The target was cell division protein ZapA from Apibacter.

Target sequence: MSQKVNIRIAGRSYPLVVKNEEEEVLRKAAKRIEEYVSTFENNYNINEKQDALAMSALQLASELENLINKNSEEKSEILLRIKKISNLVTTDK

Starting minibinder: SESLIEQAERILARAERAAKRRIREIRRSGDDSPEARALILALRLFIIVAQRALEALRRRRRNS

A model of the two together, with the target as the first chain:
Amino acid sequence: MSQKVNIRIAGRSYPLVVKNEEEEVLRKAAKRIEEYVSTFENNYNINEKQDALAMSALQLASELENLINKNSEEKSEILLRIKKISNLVTTDK
Amino acid sequence: SESLIEQAERILARAERAAKRRIREIRRSGDDSPEARALILALRLFIIVAQRALEALRRRRRNS
Repeated sequence: MSQKVNIRIAGRSYPLVVKNEEEEVLRKAAKRIEEYVSTFENNYNINEKQDALAMSALQLASELENLINKNSEEKSEILLRIKKISNLVTTDK
Repeated sequence: SESLIEQAERILARAERAAKRRIREIRRSGDDSPEARALILALRLFIIVAQRALEALRRRRRNS
């Protein structure tokens, strides 16, 4: 059986159609993303939801690249680039 | 020189394409295990997040 599940990420609601047994996995994944968003807001002084989400997406992109390449040196370089980009979106506002 | 915002856009665009490709690969393989379905859901969610992140970065590039 399938159902429509509304998932909130960084202040927006997203309707997704999923099988009933998949709802818990989807909600856990969304919670993990919100934890990344909160970490960037709190620990990197990012005040805007969209900027914190962008940093969270870059973190996830780095993890995806690591799985594809299976190369720890590339992972370290990507993480360093993410840190540099974090400095650009971190403001004194 | 290549801006950090442009680098971030490139990384996210590539990751979005890779996520879409991975979904197609899993569906083509016929793997309908709970683990495969969970991965597809996670990749779908990542695509949504990546698209929002790209929008935010493109806005910053225009304003810089």

Every structure and every change in binding described here was predicted by a model, and none was measured.

## Mutant 1: R60->L

Per the model, binding after R60->L moved downward relative to the starting design, our first running best. The mutation traded a positive charge for a hydrophobic side chain late in the binder's second helix. Neither version could be placed reliably on the target, so contacts offered no explanation.

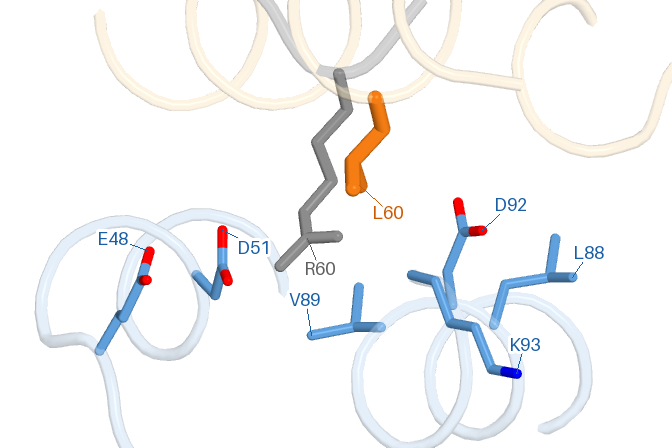
R60->L near target D51, L88, V89 and D92, with the old side chain in gray, the new one in orange and target residues in blue. Each close-up shows one of several predicted models, with close polar atoms joined by dashes; the text goes by what most predictions agree on, which may be fewer bonds.

## Mutant 2: L12->Q/R52->Q

For the binder carrying L12->Q/R52->Q, predicted association was disfavored relative to the running best. Neutral, polar glutamine replaced a leucine in the first helix and an arginine in the second. The placement remained uncertain, and we could not blame either mutation alone.

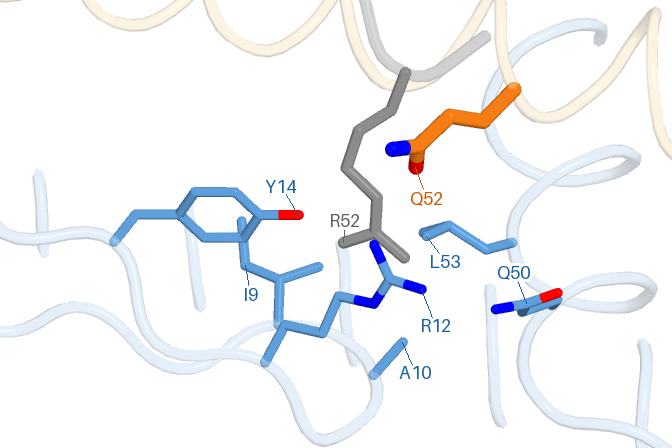
R52->Q with target I9, A10, R12, Y14 and L53.

## Mutant 3: A8->L

The computed outcome of A8->L for engagement of the target was a loss. It added hydrophobic bulk to the first helix, again with no dependable interface to inspect. The starting design remained the running best.

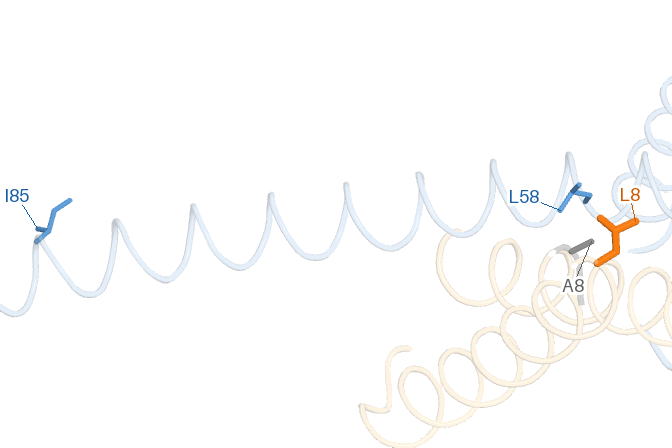
A8->L with target L58 and I85.

## Mutant 4: L41->V

For the L41->V variant, predicted affinity rose, giving us a new running best. The model now settled on a placement, with this second-helix valine against E22 and L26 on a target helix. Valine is shorter than leucine while still hydrophobic, so it may have let the helices sit closer together.

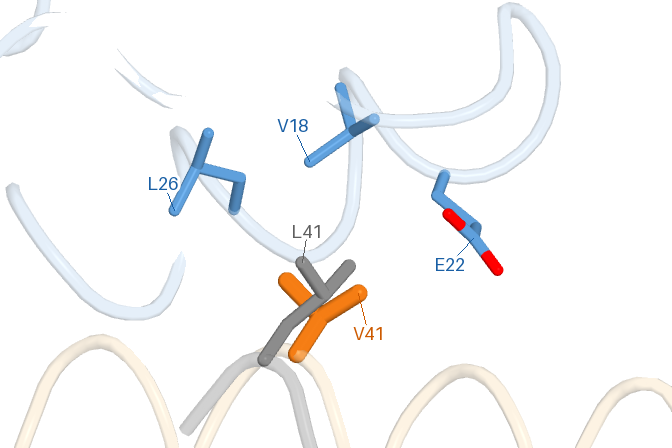
L41->V with target V18, E22 and L26.

## Mutant 5: L12->M/L45->A/R52->Y/E55->D

Per the model, binding after L12->M/L45->A/R52->Y/E55->D moved sharply downward. Consider what these residues had been doing. Binder L12 lay against target A57 and L58, and binder L45 sat among target I9, L26, A29, A30 and I33. Binder R52 hydrogen-bonded to target Y14 and the backbone of I9 and A10, while binder E55 formed a salt bridge with target R12.

The mutant had no reliable placement. Alanine may have left a hydrophobic hollow, and aspartate may have been too short for the salt bridge, but the four effects could not be separated.

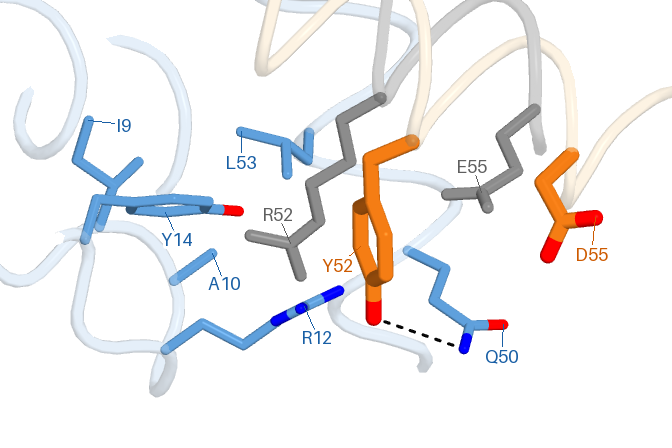
R52->Y/E55->D with target I9, A10, R12, Y14 and L53.

## Mutant 6: L45->F

With L45->F, modelled association was disfavored relative to the running best. The leucine had occupied the hydrophobic pocket around target L26, A29 and I33, whereas phenylalanine left the binder's position uncertain. Both are hydrophobic, so the likely problem was fitting a larger, rigid ring.

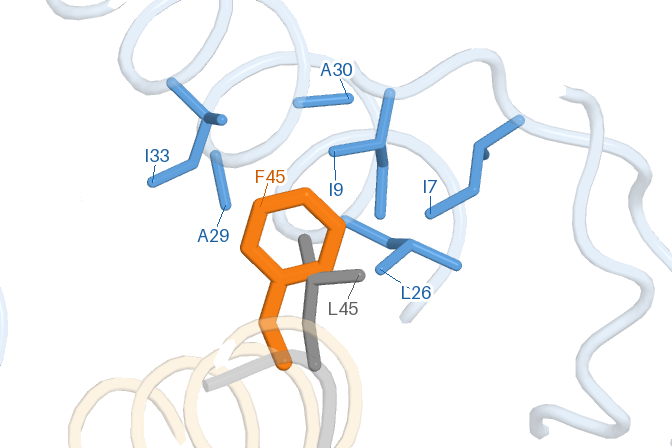
L45->F with target I7, I9, L26, A29, A30 and I33.

## Mutant 7: L43->Y

The predicted outcome of L43->Y was a loss of engagement. This second-helix leucine had only grazed target L64, yet with tyrosine the model no longer settled on an interface. So faint a contact did little to explain the result.

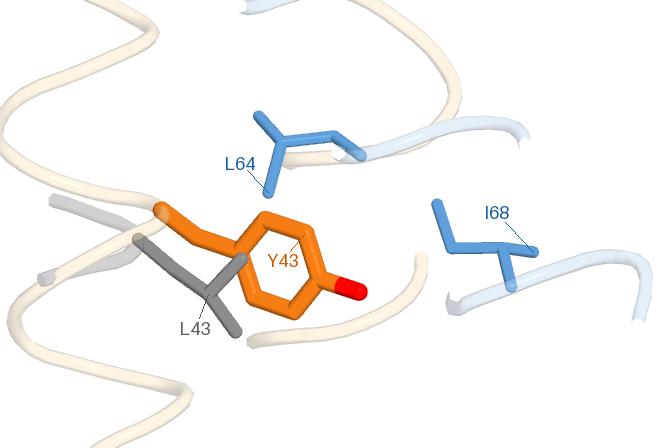
L43->Y with target L64 and I68.

## Mutant 8: V49->T

For the V49->T variant, expected affinity fell. The valine, in the second helix, had nestled among target I9, I33, L53 and A57, and the mutant lacked a dependable placement. Threonine has nearly the same shape but swaps a methyl for a hydroxyl, which was probably costly to bury among nonpolar neighbors.

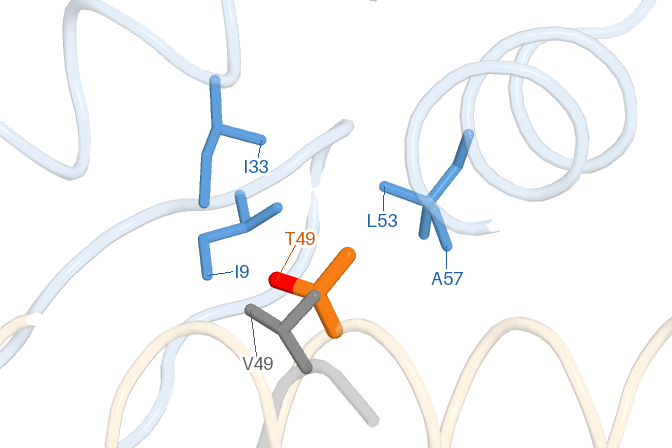
V49->T with target I9, I33, L53 and A57.

## Mutant 9: L4->P/R52->W

Per the model, binding after L4->P/R52->W moved sharply upward, and both mutations joined V41 in the running best. Binder R52 had made hydrogen bonds, but its positive charge sat close to that of target R12. Tryptophan gave up those bonds and lay against R12, S13 and Y14 on the target's strand, as well as target L53. A broad, neutral ring plausibly improved packing while relieving repulsion. Binder A56 also gained contact with target Q50.

Near the start of the first helix, binder L4 had rested against target K84 and L88, while proline only brushed K84. Helices often tolerate proline in their first turn. Still, the credit belonged to the pair.

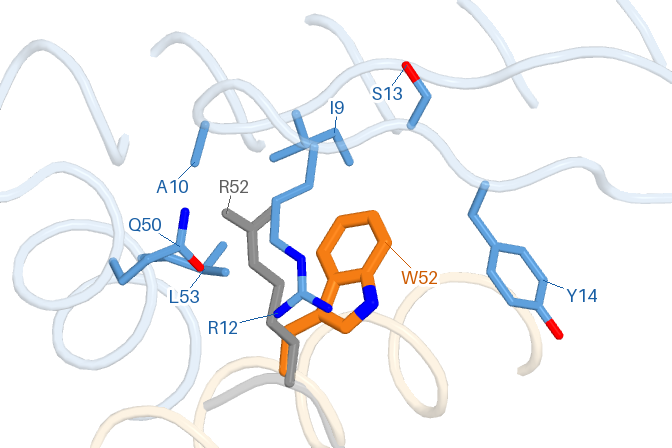
R52->W with target R12, S13, Y14, Q50 and L53.

## Mutant 10: A18->L

For the binder carrying A18->L, predicted association was favored over the running best, and the mutation was kept. This first-helix alanine had scarcely reached target E65 and I68, whereas leucine made solid contact with E65. Glutamate has a nonpolar stem beneath its charge, which the longer side chain may have covered.

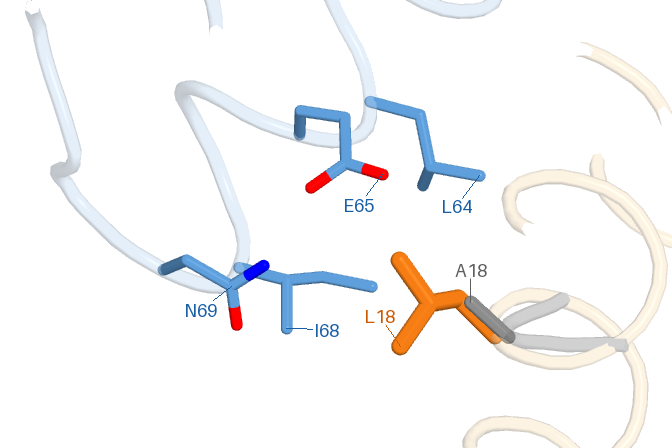
A18->L with target L64, E65, I68 and N69.

## Mutant 11: I11->L/A19->W/R37->G/V49->I

The computed outcome of I11->L/A19->W/R37->G/V49->I was a large loss of engagement. Binder I11 had fitted against target L58, I78 and R81, and binder V49 against target I33, L53 and A57. Binder A19 and R37 had only skimmed target L64 and E22, respectively. No trustworthy placement remained. Crowding from the larger residues, or a helix loosened by glycine, could have contributed, but no cause was isolated.

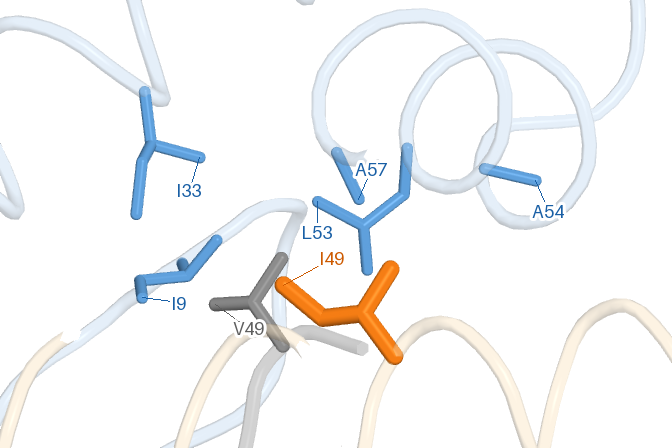
V49->I with target I9, I33, L53, A54 and A57.

## Mutant 12: A53->G

For the A53->G variant, predicted affinity stayed about level, so the running best kept alanine. Removing the methyl from this second-helix position reduced its contact with target A54 to a light touch. That contact apparently contributed little.

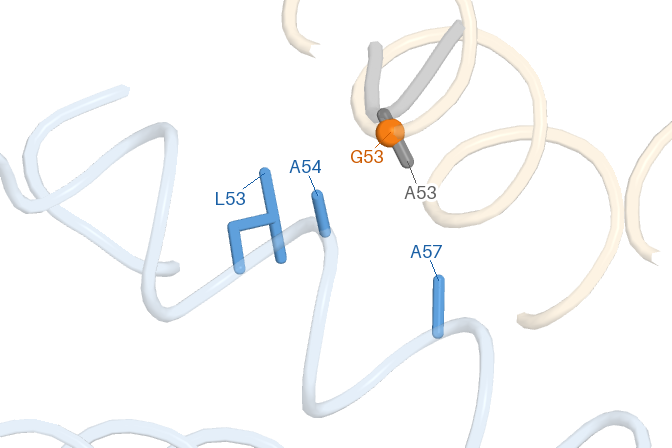
A53->G with target L53, A54 and A57.

## Mutant 13: L18->Y

Per the model, binding after L18->Y moved steeply downward. Leucine had leaned on target E65, while tyrosine met target L64 and I68 instead, and binder I11 lost its packing against target R81. The bulky ring may have nudged the first helix, making local contacts at a cost farther along.

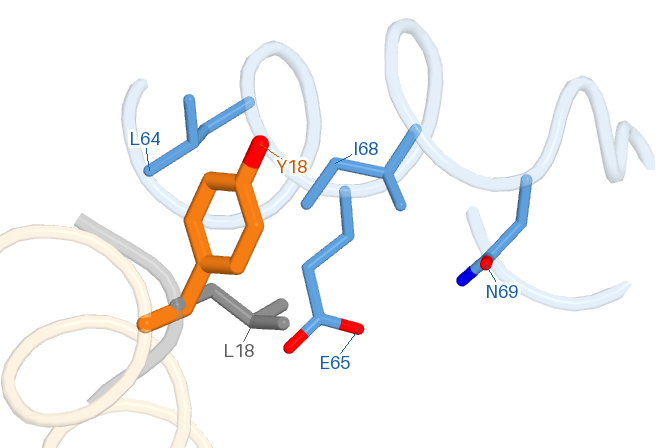
L18->Y with target L64, E65, I68 and N69.

## Mutant 14: R22->E

With R22->E, modelled association was roughly on par with the running best, and the mutation was not kept. Arginine in the first helix had just brushed target I68. Glutamate sat more firmly against it, while binder R60 lost contact with target V89. Beside an uncharged partner, the sign of the charge seemed to matter little.

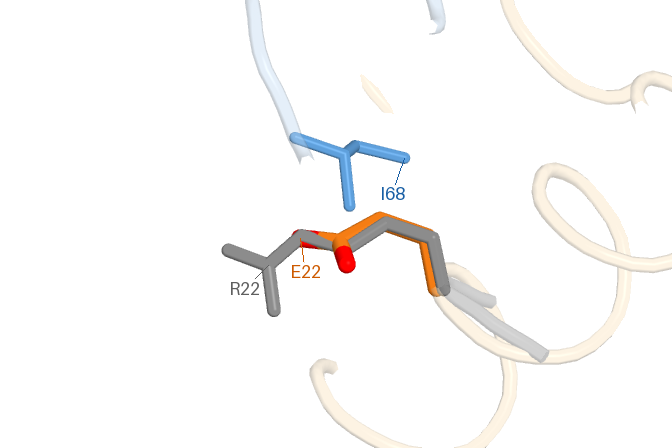
R22->E with target I68.

## Mutant 15: Q7->E/L12->F/I48->L/W52->T

The predicted outcome of Q7->E/L12->F/I48->L/W52->T was a heavy loss of engagement. In the first helix, binder Q7 had hydrogen-bonded to target R81, and binder L12 had met target A57 and L58. In the second, binder I48 had covered target Y14 and L16, beside the broad contact made by binder W52. The mutant's placement was unresolved. Threonine probably could not replace the tryptophan's surface, although any of the four mutations might have contributed.

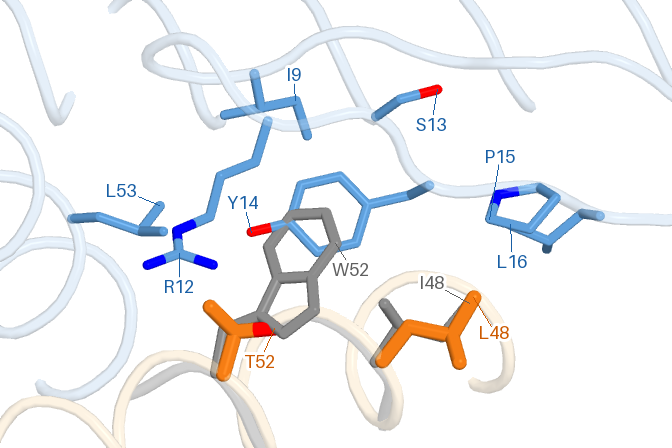
I48->L/W52->T with target R12, S13, Y14, L16 and L53.

## Mutant 16: A8->G/A38->N/L39->Q/A42->L

For the A8->G/A38->N/L39->Q/A42->L variant, predicted affinity rose, and all four mutations were carried forward. In the first helix, glycine only grazed target L58 and I85, where alanine had fitted closely. In the second, position 38 kept its contact with target V25, and position 39 had no consistent partner before or after. Binder L42 reached target V25, which the alanine had not.

Nearby, binder V41 exchanged target V25 for V18, binder L45 lost target I9, and binder V49 lost target I33. The new leucine contact may have outweighed those losses, but only the combination was tested.

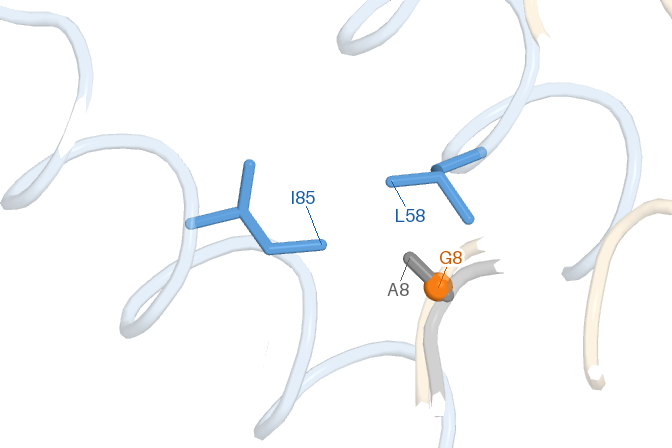
A8->G with target L58 and I85.

## The overall best

Mutant 16 was the overall best, with far better predicted binding than the start and a confidently modelled interface. It carried L4->P/A8->G/A18->L/A38->N/L39->Q/L41->V/A42->L/R52->W.

Final sequence: SESPIEQGERILARAERLAKRRIREIRRSGDDSPEARNQIVLLRLFIIVAQWALEALRRRRRNS

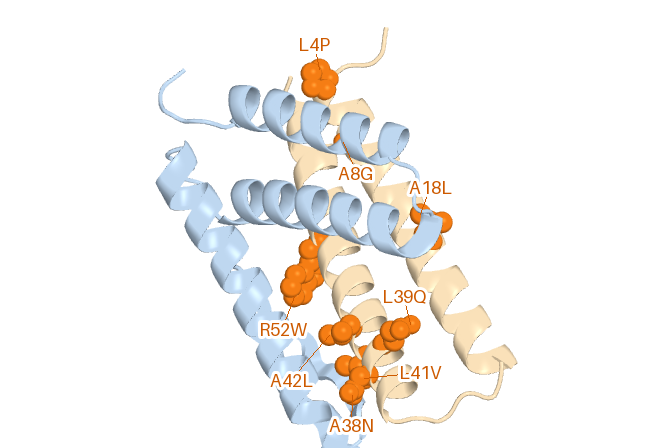
The whole final complex, with the target in pale blue, the binder in pale orange and side chains that differ from the start as orange spheres.

## What ZapA wanted from a binder

The predictions favored a hydrophobic face with closely matched side-chain sizes. On the binder's second helix, that meant a compact V41 against target V18, E22 and L26, leucine at 45 in the pocket around target A29 and I33, and a nonpolar V49 against target A57. Binder L42 covered target V25, and binder F46, never varied, met target L60, A61 and L64. Along the target's strand, the favored design placed I48 and a broad, neutral aromatic at 52, though that tryptophan arrived with a second mutation.

On the binder's first helix, aliphatic I11 and L12 gathered around target L58, and position 18 did better with leucine than with alanine or tyrosine. Polar contacts bordered this face: binder Q7 hydrogen-bonded to target R81, and salt bridges joined binder R14 to target E65 and E74, binder R37 to target E21, binder E55 to target R12, and binder R60 to target D51.

The predictions argued against the aromatic replacements tried at binder positions 18, 43 and 45, against a hydroxyl at 49 and, less directly, against a positive charge at 52 beside target R12.